Substitutions in a nanobody against a Sphingopyxis DUF6878 protein

The target was a DUF6878 domain-containing protein from Sphingopyxis.

Target sequence: MQPVNKAALFSALKACDIAKIIVRFDGYGDSGQIEEVTAFLADDQECALPDELVELQKIQFGEEAQLAVRTSLTEAIEAIAYAYLASTHSGWENNEGAFGQFLFDVSAGTVTLDYNERYETSENFSHEF

Starting nanobody, numbered sequentially rather than by an antibody scheme: QVQLQESGGGTVQPGGSLKLSCSAAPENTPLFVNIGWFRQAPGQEREFVAGINSFVDYTYYADSVKGRFTISRDNAMNAVYLQMNSVKAEDTAVYYCAANDRLVPRFPEEDLDYWGQGTQVTVSS

Backbone model:
Amino acid sequence: MQPVNKAALFSALKACDIAKIIVRFDGYGDSGQIEEVTAFLADDQECALPDELVELQKIQFGEEAQLAVRTSLTEAIEAIAYAYLASTHSGWENNEGAFGQFLFDVSAGTVTLDYNERYETSENFSHEF
Amino acid sequence: QVQLQESGGGTVQPGGSLKLSCSAAPENTPLFVNIGWFRQAPGQEREFVAGINSFVDYTYYADSVKGRFTISRDNAMNAVYLQMNSVKAEDTAVYYCAANDRLVPRFPEEDLDYWGQGTQVTVSS
């Protein structure tokens, strides 16, 4: 499903003259969510995502047959990003959380993930007087 | 008119197990993308327990139930389950199944469009 939905999204983005999408996310506080979706034209000028619909595919519950779902560009981008996070770093929204961004490069046809994981450490210092 | 139905509630001893189920009515209604379990104890606000999103194929849990409860989906039965293990007195509540059809995970109470009637779980010795 992910390759088909990626292709559908990239076709829709290309039709709208969008060259790049940056998706930022942060899982801090066990309430992880996508913080921002930003679109760019070929000259790196920020632009608004148009109110266009895109057709994605999902497997019908209890079936292997695919079902087409029409959704906004914004929701499609977010859903695909969440799916990538779930498949690569399950639990990213828990504990200390993770943060990062996706780059959807329309001309290259690639999605790259910059993923950063938070953790706690301690360092012991001992002093005698 | 889609209606969610919970079942499996009852009385259980501390440390015991209970399995709740959620299905959609009328018969053969597909379950939604986001299905969540919420609970409400007397005098308390309703709180999120666990959720499953069938598009991203991932599960979410409140901290209070992590490691004890498991949410799962059964494709053949067209149902979502909440397996409750190592139950505690504080798990006593009415448990609700709730849903929306967003593709992204969304479980704030105000985003759930469909709710069941609830099933009582009582943890008592």

All structures and effects on binding described here were computed, and none was measured experimentally.

1. The first mutant, V56W with T59Y and R102Y, was predicted to hurt binding severely. In the starting design, our initial reference, CDR2 Val56 lay against target Tyr82 and Ala83, Thr59 grazed target Glu93, and CDR3 Arg102 formed a salt bridge with target Glu75. The mutant could not be placed reliably on the target. Crowding by the tryptophan and loss of the positive charge were both plausible causes, but could not be separated.

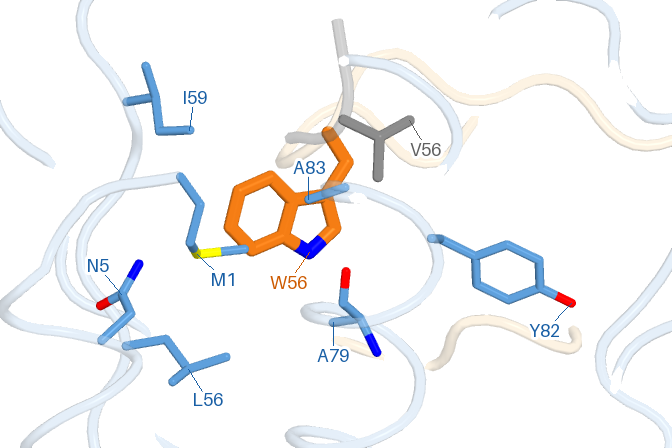
The V56W site, with the old side chain gray, the new one orange and target residues, including Ala79, Tyr82 and Ala83, blue. The close-ups each come from a single predicted structure, whose polar contacts are dashed; the discussion ignores those that don't recur across predictions.

2. Together, Y58R, R102K and L103V left the nanobody with much weaker predicted binding. In the reference, Tyr58 rested on target Ala86, Ser90 and Glu93 and hydrogen-bonded to the Gly91 backbone. Binder Leu103 lay on target Val69, Thr71 and Glu75, its backbone hydrogen-bonded to that glutamate. No dependable complex emerged, so keeping a positive charge at 102 was evidently not enough to sustain this combination.

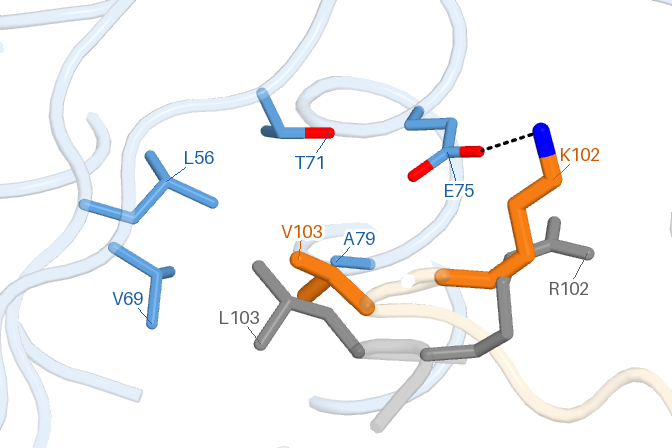
L103V and R102K, shown with target Val69, Thr71 and Glu75.

3. The computed effect of F107W on binding was favorable, and this mutant became the reference. Neither ring at this CDR3 position made a lasting contact with the target. Elsewhere, binder Phe55 gained contact with target Leu56, while binder Asn78 left target Phe61 and the Arg102 salt bridge disappeared. These changes did not readily explain the gain, though an indirect effect on the loop's shape was possible.

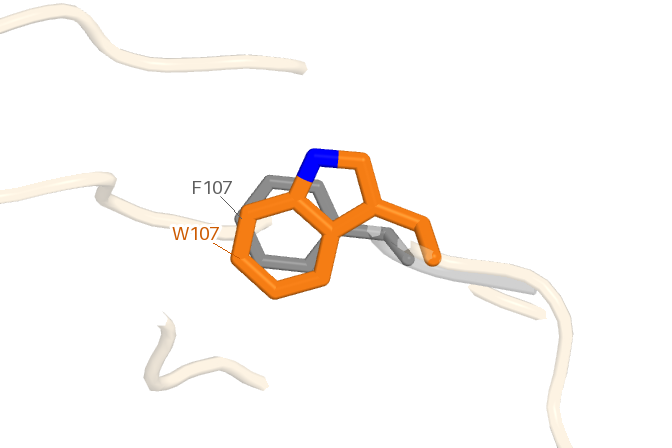
F107W, with no target residue near enough to be drawn.

4. Placing L31W and P105I in the reference shifted predicted binding sharply for the worse. CDR1 Leu31 had leaned on target Phe61, and CDR3 Pro105 on target Tyr82. The mutant gave no trustworthy binding geometry. The indole may have been too large, or replacing proline may have loosened CDR3.

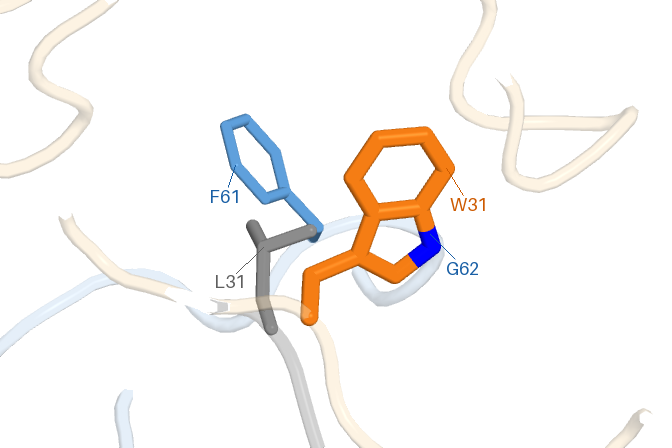
L31W beside target Phe61 and Gly62.

5. In the mutant carrying L31V, V56Y and Y58R, the modelled association was far weaker than in the reference. The shorter Val31 lost target Phe61 and only brushed Lys58 and Gln60. Binder Arg58 still met target Ala86 and Ser90, but lacked the tyrosine's hydrogen bonds to the Gly91 backbone and Glu93. Binder Tyr56 spread from target Tyr82 onto Ala83 and Ala86, so covering more of that helix did not ensure a better design.

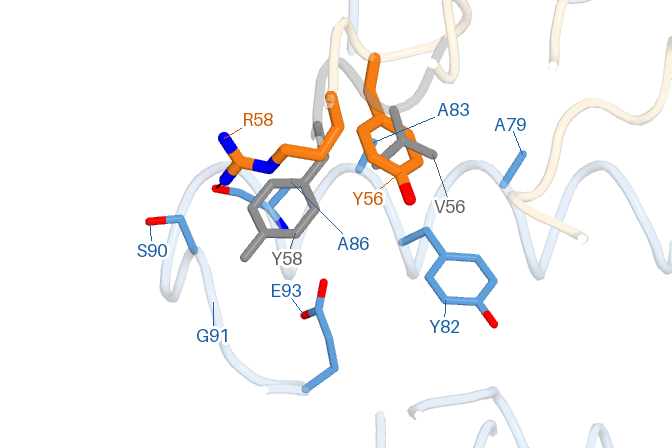
Y58R and V56Y, with target Tyr82, Ala83, Ala86, Ser90 and Glu93.

6. On its own, Y58R made little difference to predicted complex formation, and the reference stayed. Arginine exchanged the tyrosine's hydrogen bonds for a salt bridge to target Glu93 while remaining on Ala86. Binder Val56 also picked up target Ala83, and binder Arg106 hydrogen-bonded to target Gln33. This looked like an even trade, suggesting that the previous loss arose from L31V, V56Y or the combination.

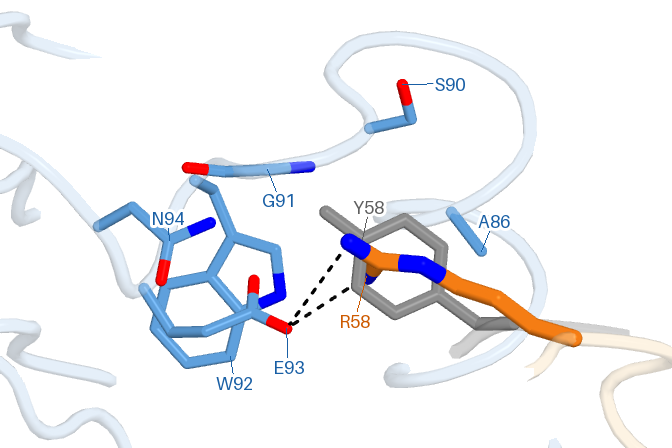
Y58R among target Ala86, Ser90, Gly91 and Glu93.

7. The combination of F55H, Y58D and T59K was predicted to hurt binding. Binder Phe55 had covered target Leu56 and Ala79, whereas histidine lay against Lys58 and hydrogen-bonded to the Ile59 backbone. Binder Asp58 brought a negative charge close to target Glu93, which the new Lys59 scarcely reached. Lost hydrophobic packing and charge repulsion probably outweighed the contacts gained elsewhere.

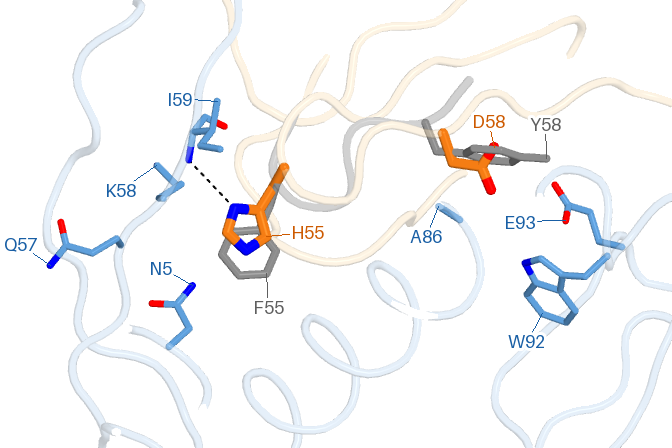
F55H and Y58D, with target Lys58, Ile59, Ala86 and Glu93.

8. With Y58H and Y60N, the nanobody was expected to bind less tightly. It shifted on the target, and His58 met target Tyr82, Trp92 and Glu93 without the tyrosine's hydrogen bonds. Binder position 60 remained marginal, moving from near target Glu93 to near Ser31 and Gly32. Framework Lys66 also lost its hydrogen bond to target Asn94, and a new one between binder Asp63 and target Asp30 apparently did not compensate.

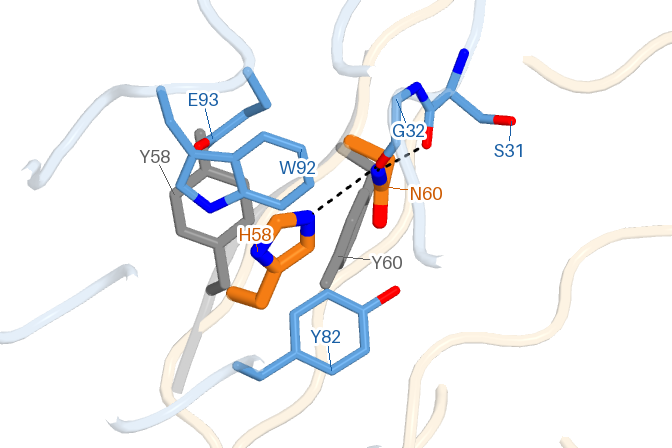
Y58H and Y60N near target Ser31, Tyr82, Trp92 and Glu93, with the old binder superimposed on the new pose.

9. The effect of L103W on predicted binding was strongly detrimental. Leucine had fitted between the target's strand residues Val69 and Thr71 and helical Glu75, but tryptophan yielded no credible complex. As the only substitution, it accounted for the loss. Most likely the space between strand and helix could not accept an indole.

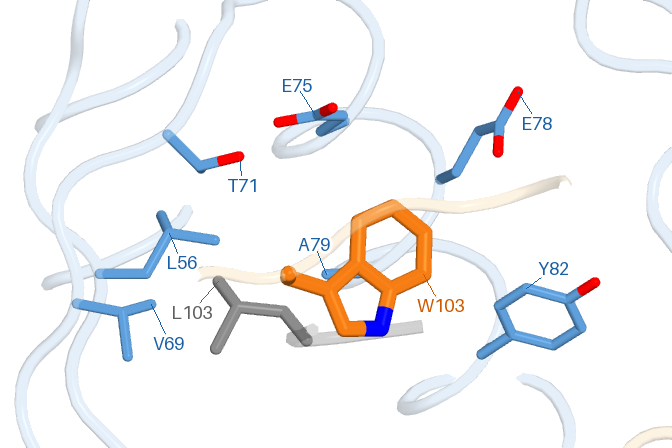
L103W, with target Val69, Thr71, Glu75 and Ala79.

10. Introduced into the reference, T59H left computed binding about where it was and was not kept. Neither threonine nor histidine engaged the target consistently, and the only added contact was between binder Val56 and target Ala83. Position 59 seemed to contribute little directly.

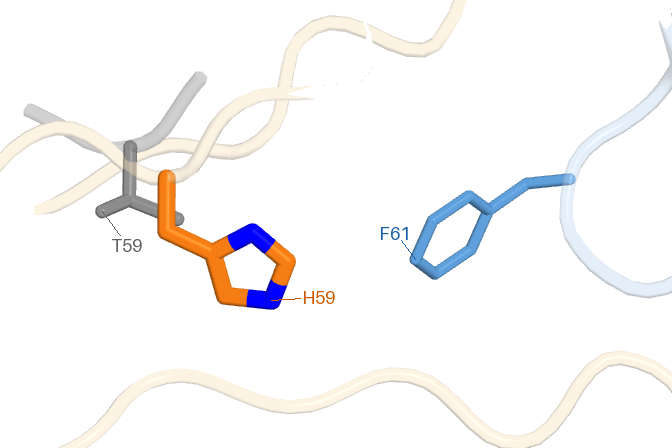
T59H, shown with target Phe61.

11. In the V104W mutant, the predicted hold on the target was far weaker than in the reference. Valine had nestled against Glu78, Ala79 and Tyr82 on the target helix, and the mutant found no well-defined placement. As at neighboring 103, CDR3 appeared to sit too close to the target to make room for tryptophan.

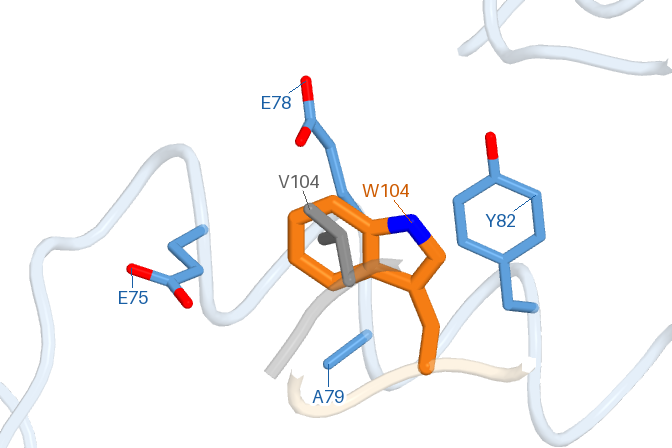
V104W beside target Glu78, Ala79 and Tyr82.

12. For L31F with F55A, the consequence was a large loss in modelled binding. The nanobody moved, and Phe31 only skimmed target Phe61, against which leucine had packed. Binder Ala55 gave up target Leu56 and Ala79 for glancing contacts with Ile59 and Gln60. Together with mutant 7, this suggested a need for a large hydrophobic group at 55, although neither mutant isolated that position.

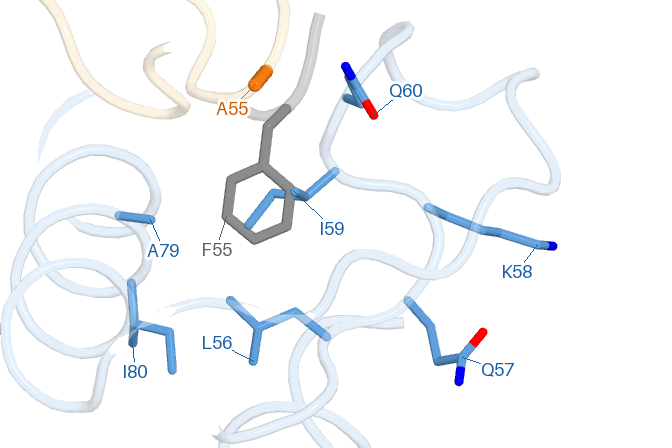
F55A, with target Leu56, Ile59, Gln60 and Ala79.

13. Pairing L31V with I52Y was predicted to help binding, and both entered the reference alongside F107W. Val31 again lost target Phe61, and neither isoleucine nor tyrosine at 52 kept in touch with the target. The gains lay elsewhere, with binder Val56, Tyr60 and Asp63 settling against target Ala83, Glu93 and Asp30, respectively. The benefit seemed indirect and could not be assigned to either substitution. Since Val31 was tolerated here, V56Y became the likelier suspect in mutant 5.

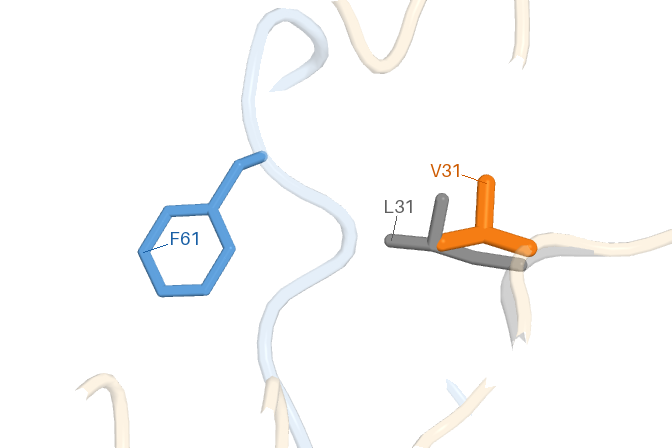
L31V beside target Phe61.

14. S54W, Y58N and L112F left the nanobody binding more tightly in the prediction, and all three were carried forward. Where Ser54 had hardly reached target Lys58 and Ile59, tryptophan packed against Ile59 and Phe61. Binder Ala24 and Thr29 also closed on Phe61, the latter hydrogen-bonding to its backbone, although binder Asn75 left it. Asn58 retained only target Ala86 of the tyrosine's partners, and position 112 made no steady contact before or after. Better enclosure of the target's aromatic ring was the most plausible explanation, but S54W was not tested alone.

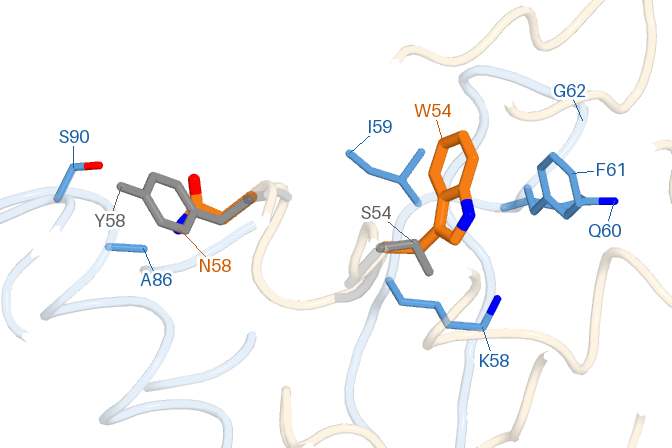
S54W and Y58N, with target Ile59, Phe61, Ala86 and Ser90.

15. The computed effect of R102L on binding was detrimental. Arginine and leucine alike made only slight contact with target Glu75, so direct packing explained little. Removing the charge may have weakened a longer-range attraction to this acidic surface. Binder Arg106 also lost its hydrogen bond to target Gln33.

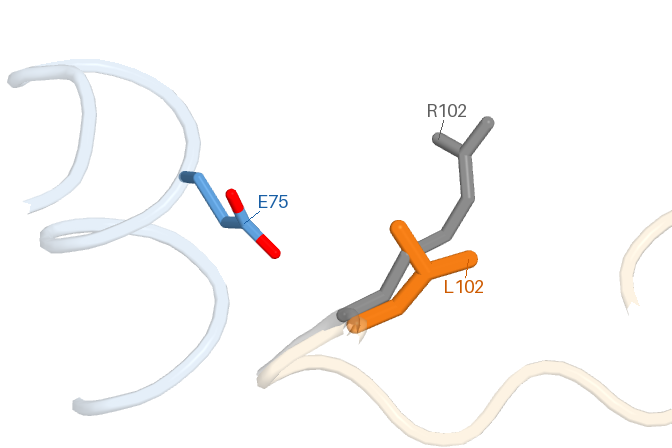
R102L beside target Glu75.

16. Adding V33I and R102D to the reference lowered predicted binding greatly. Binder Ile33 lay on target Lys58 as valine had, but Asp102 now set a like charge beside target Glu75. CDR1 also lost the hydrogen bonds from Thr29 to target Phe61 and from Pro30 to target Lys58. Repulsion would fit a larger loss than with neutral leucine, though the extra bulk at 33 could also have disturbed CDR1.

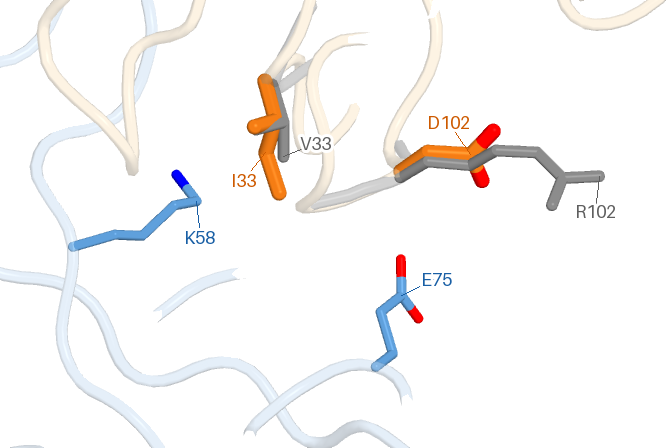
V33I and R102D, with target Lys58 and Glu75.

The best design was mutant 14, carrying L31V, I52Y, S54W, Y58N, F107W and L112F. Its predicted binding was far better than that of the starting nanobody, and its interface was modelled with confidence.

Final sequence: QVQLQESGGGTVQPGGSLKLSCSAAPENTPVFVNIGWFRQAPGQEREFVAGYNWFVDNTYYADSVKGRFTISRDNAMNAVYLQMNSVKAEDTAVYYCAANDRLVPRWPEEDFDYWGQGTQVTVSS

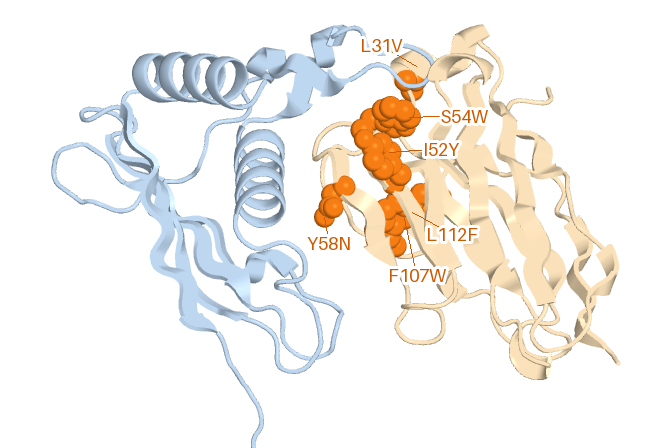
The whole final complex, with the target pale blue, the binder pale orange and side chains that differ from the start as orange spheres.

Overall, the predictions favored a binder that surrounded the target's loop residue Phe61, here with Trp54 supported by Ala24, Thr29, Phe32, Ile35 and Val80, while the CDR1 backbone hydrogen-bonded to target Lys58. They also favored a hydrophobic ring at binder 55, spanning target Leu56 and Ala79, and modestly sized nonpolar side chains at 56, 103, 104 and 105 along the target helix from Glu75 to Ala83. Around this core, the preferred design kept Arg102 near target Glu75, with Arg106 and Lys66 hydrogen-bonded to target Gln33 and Asn94. Binder position 58 accommodated tyrosine, arginine or, alongside other substitutions, asparagine, and Trp107 helped without steady contact. The predictions argued against tryptophan at 103 or 104 and against removing the charge at 102. Less certainly, because these came in combinations, they disfavored large aromatics at 31 or 56, small or polar residues at 55, and acidic side chains facing target Glu75 or Glu93.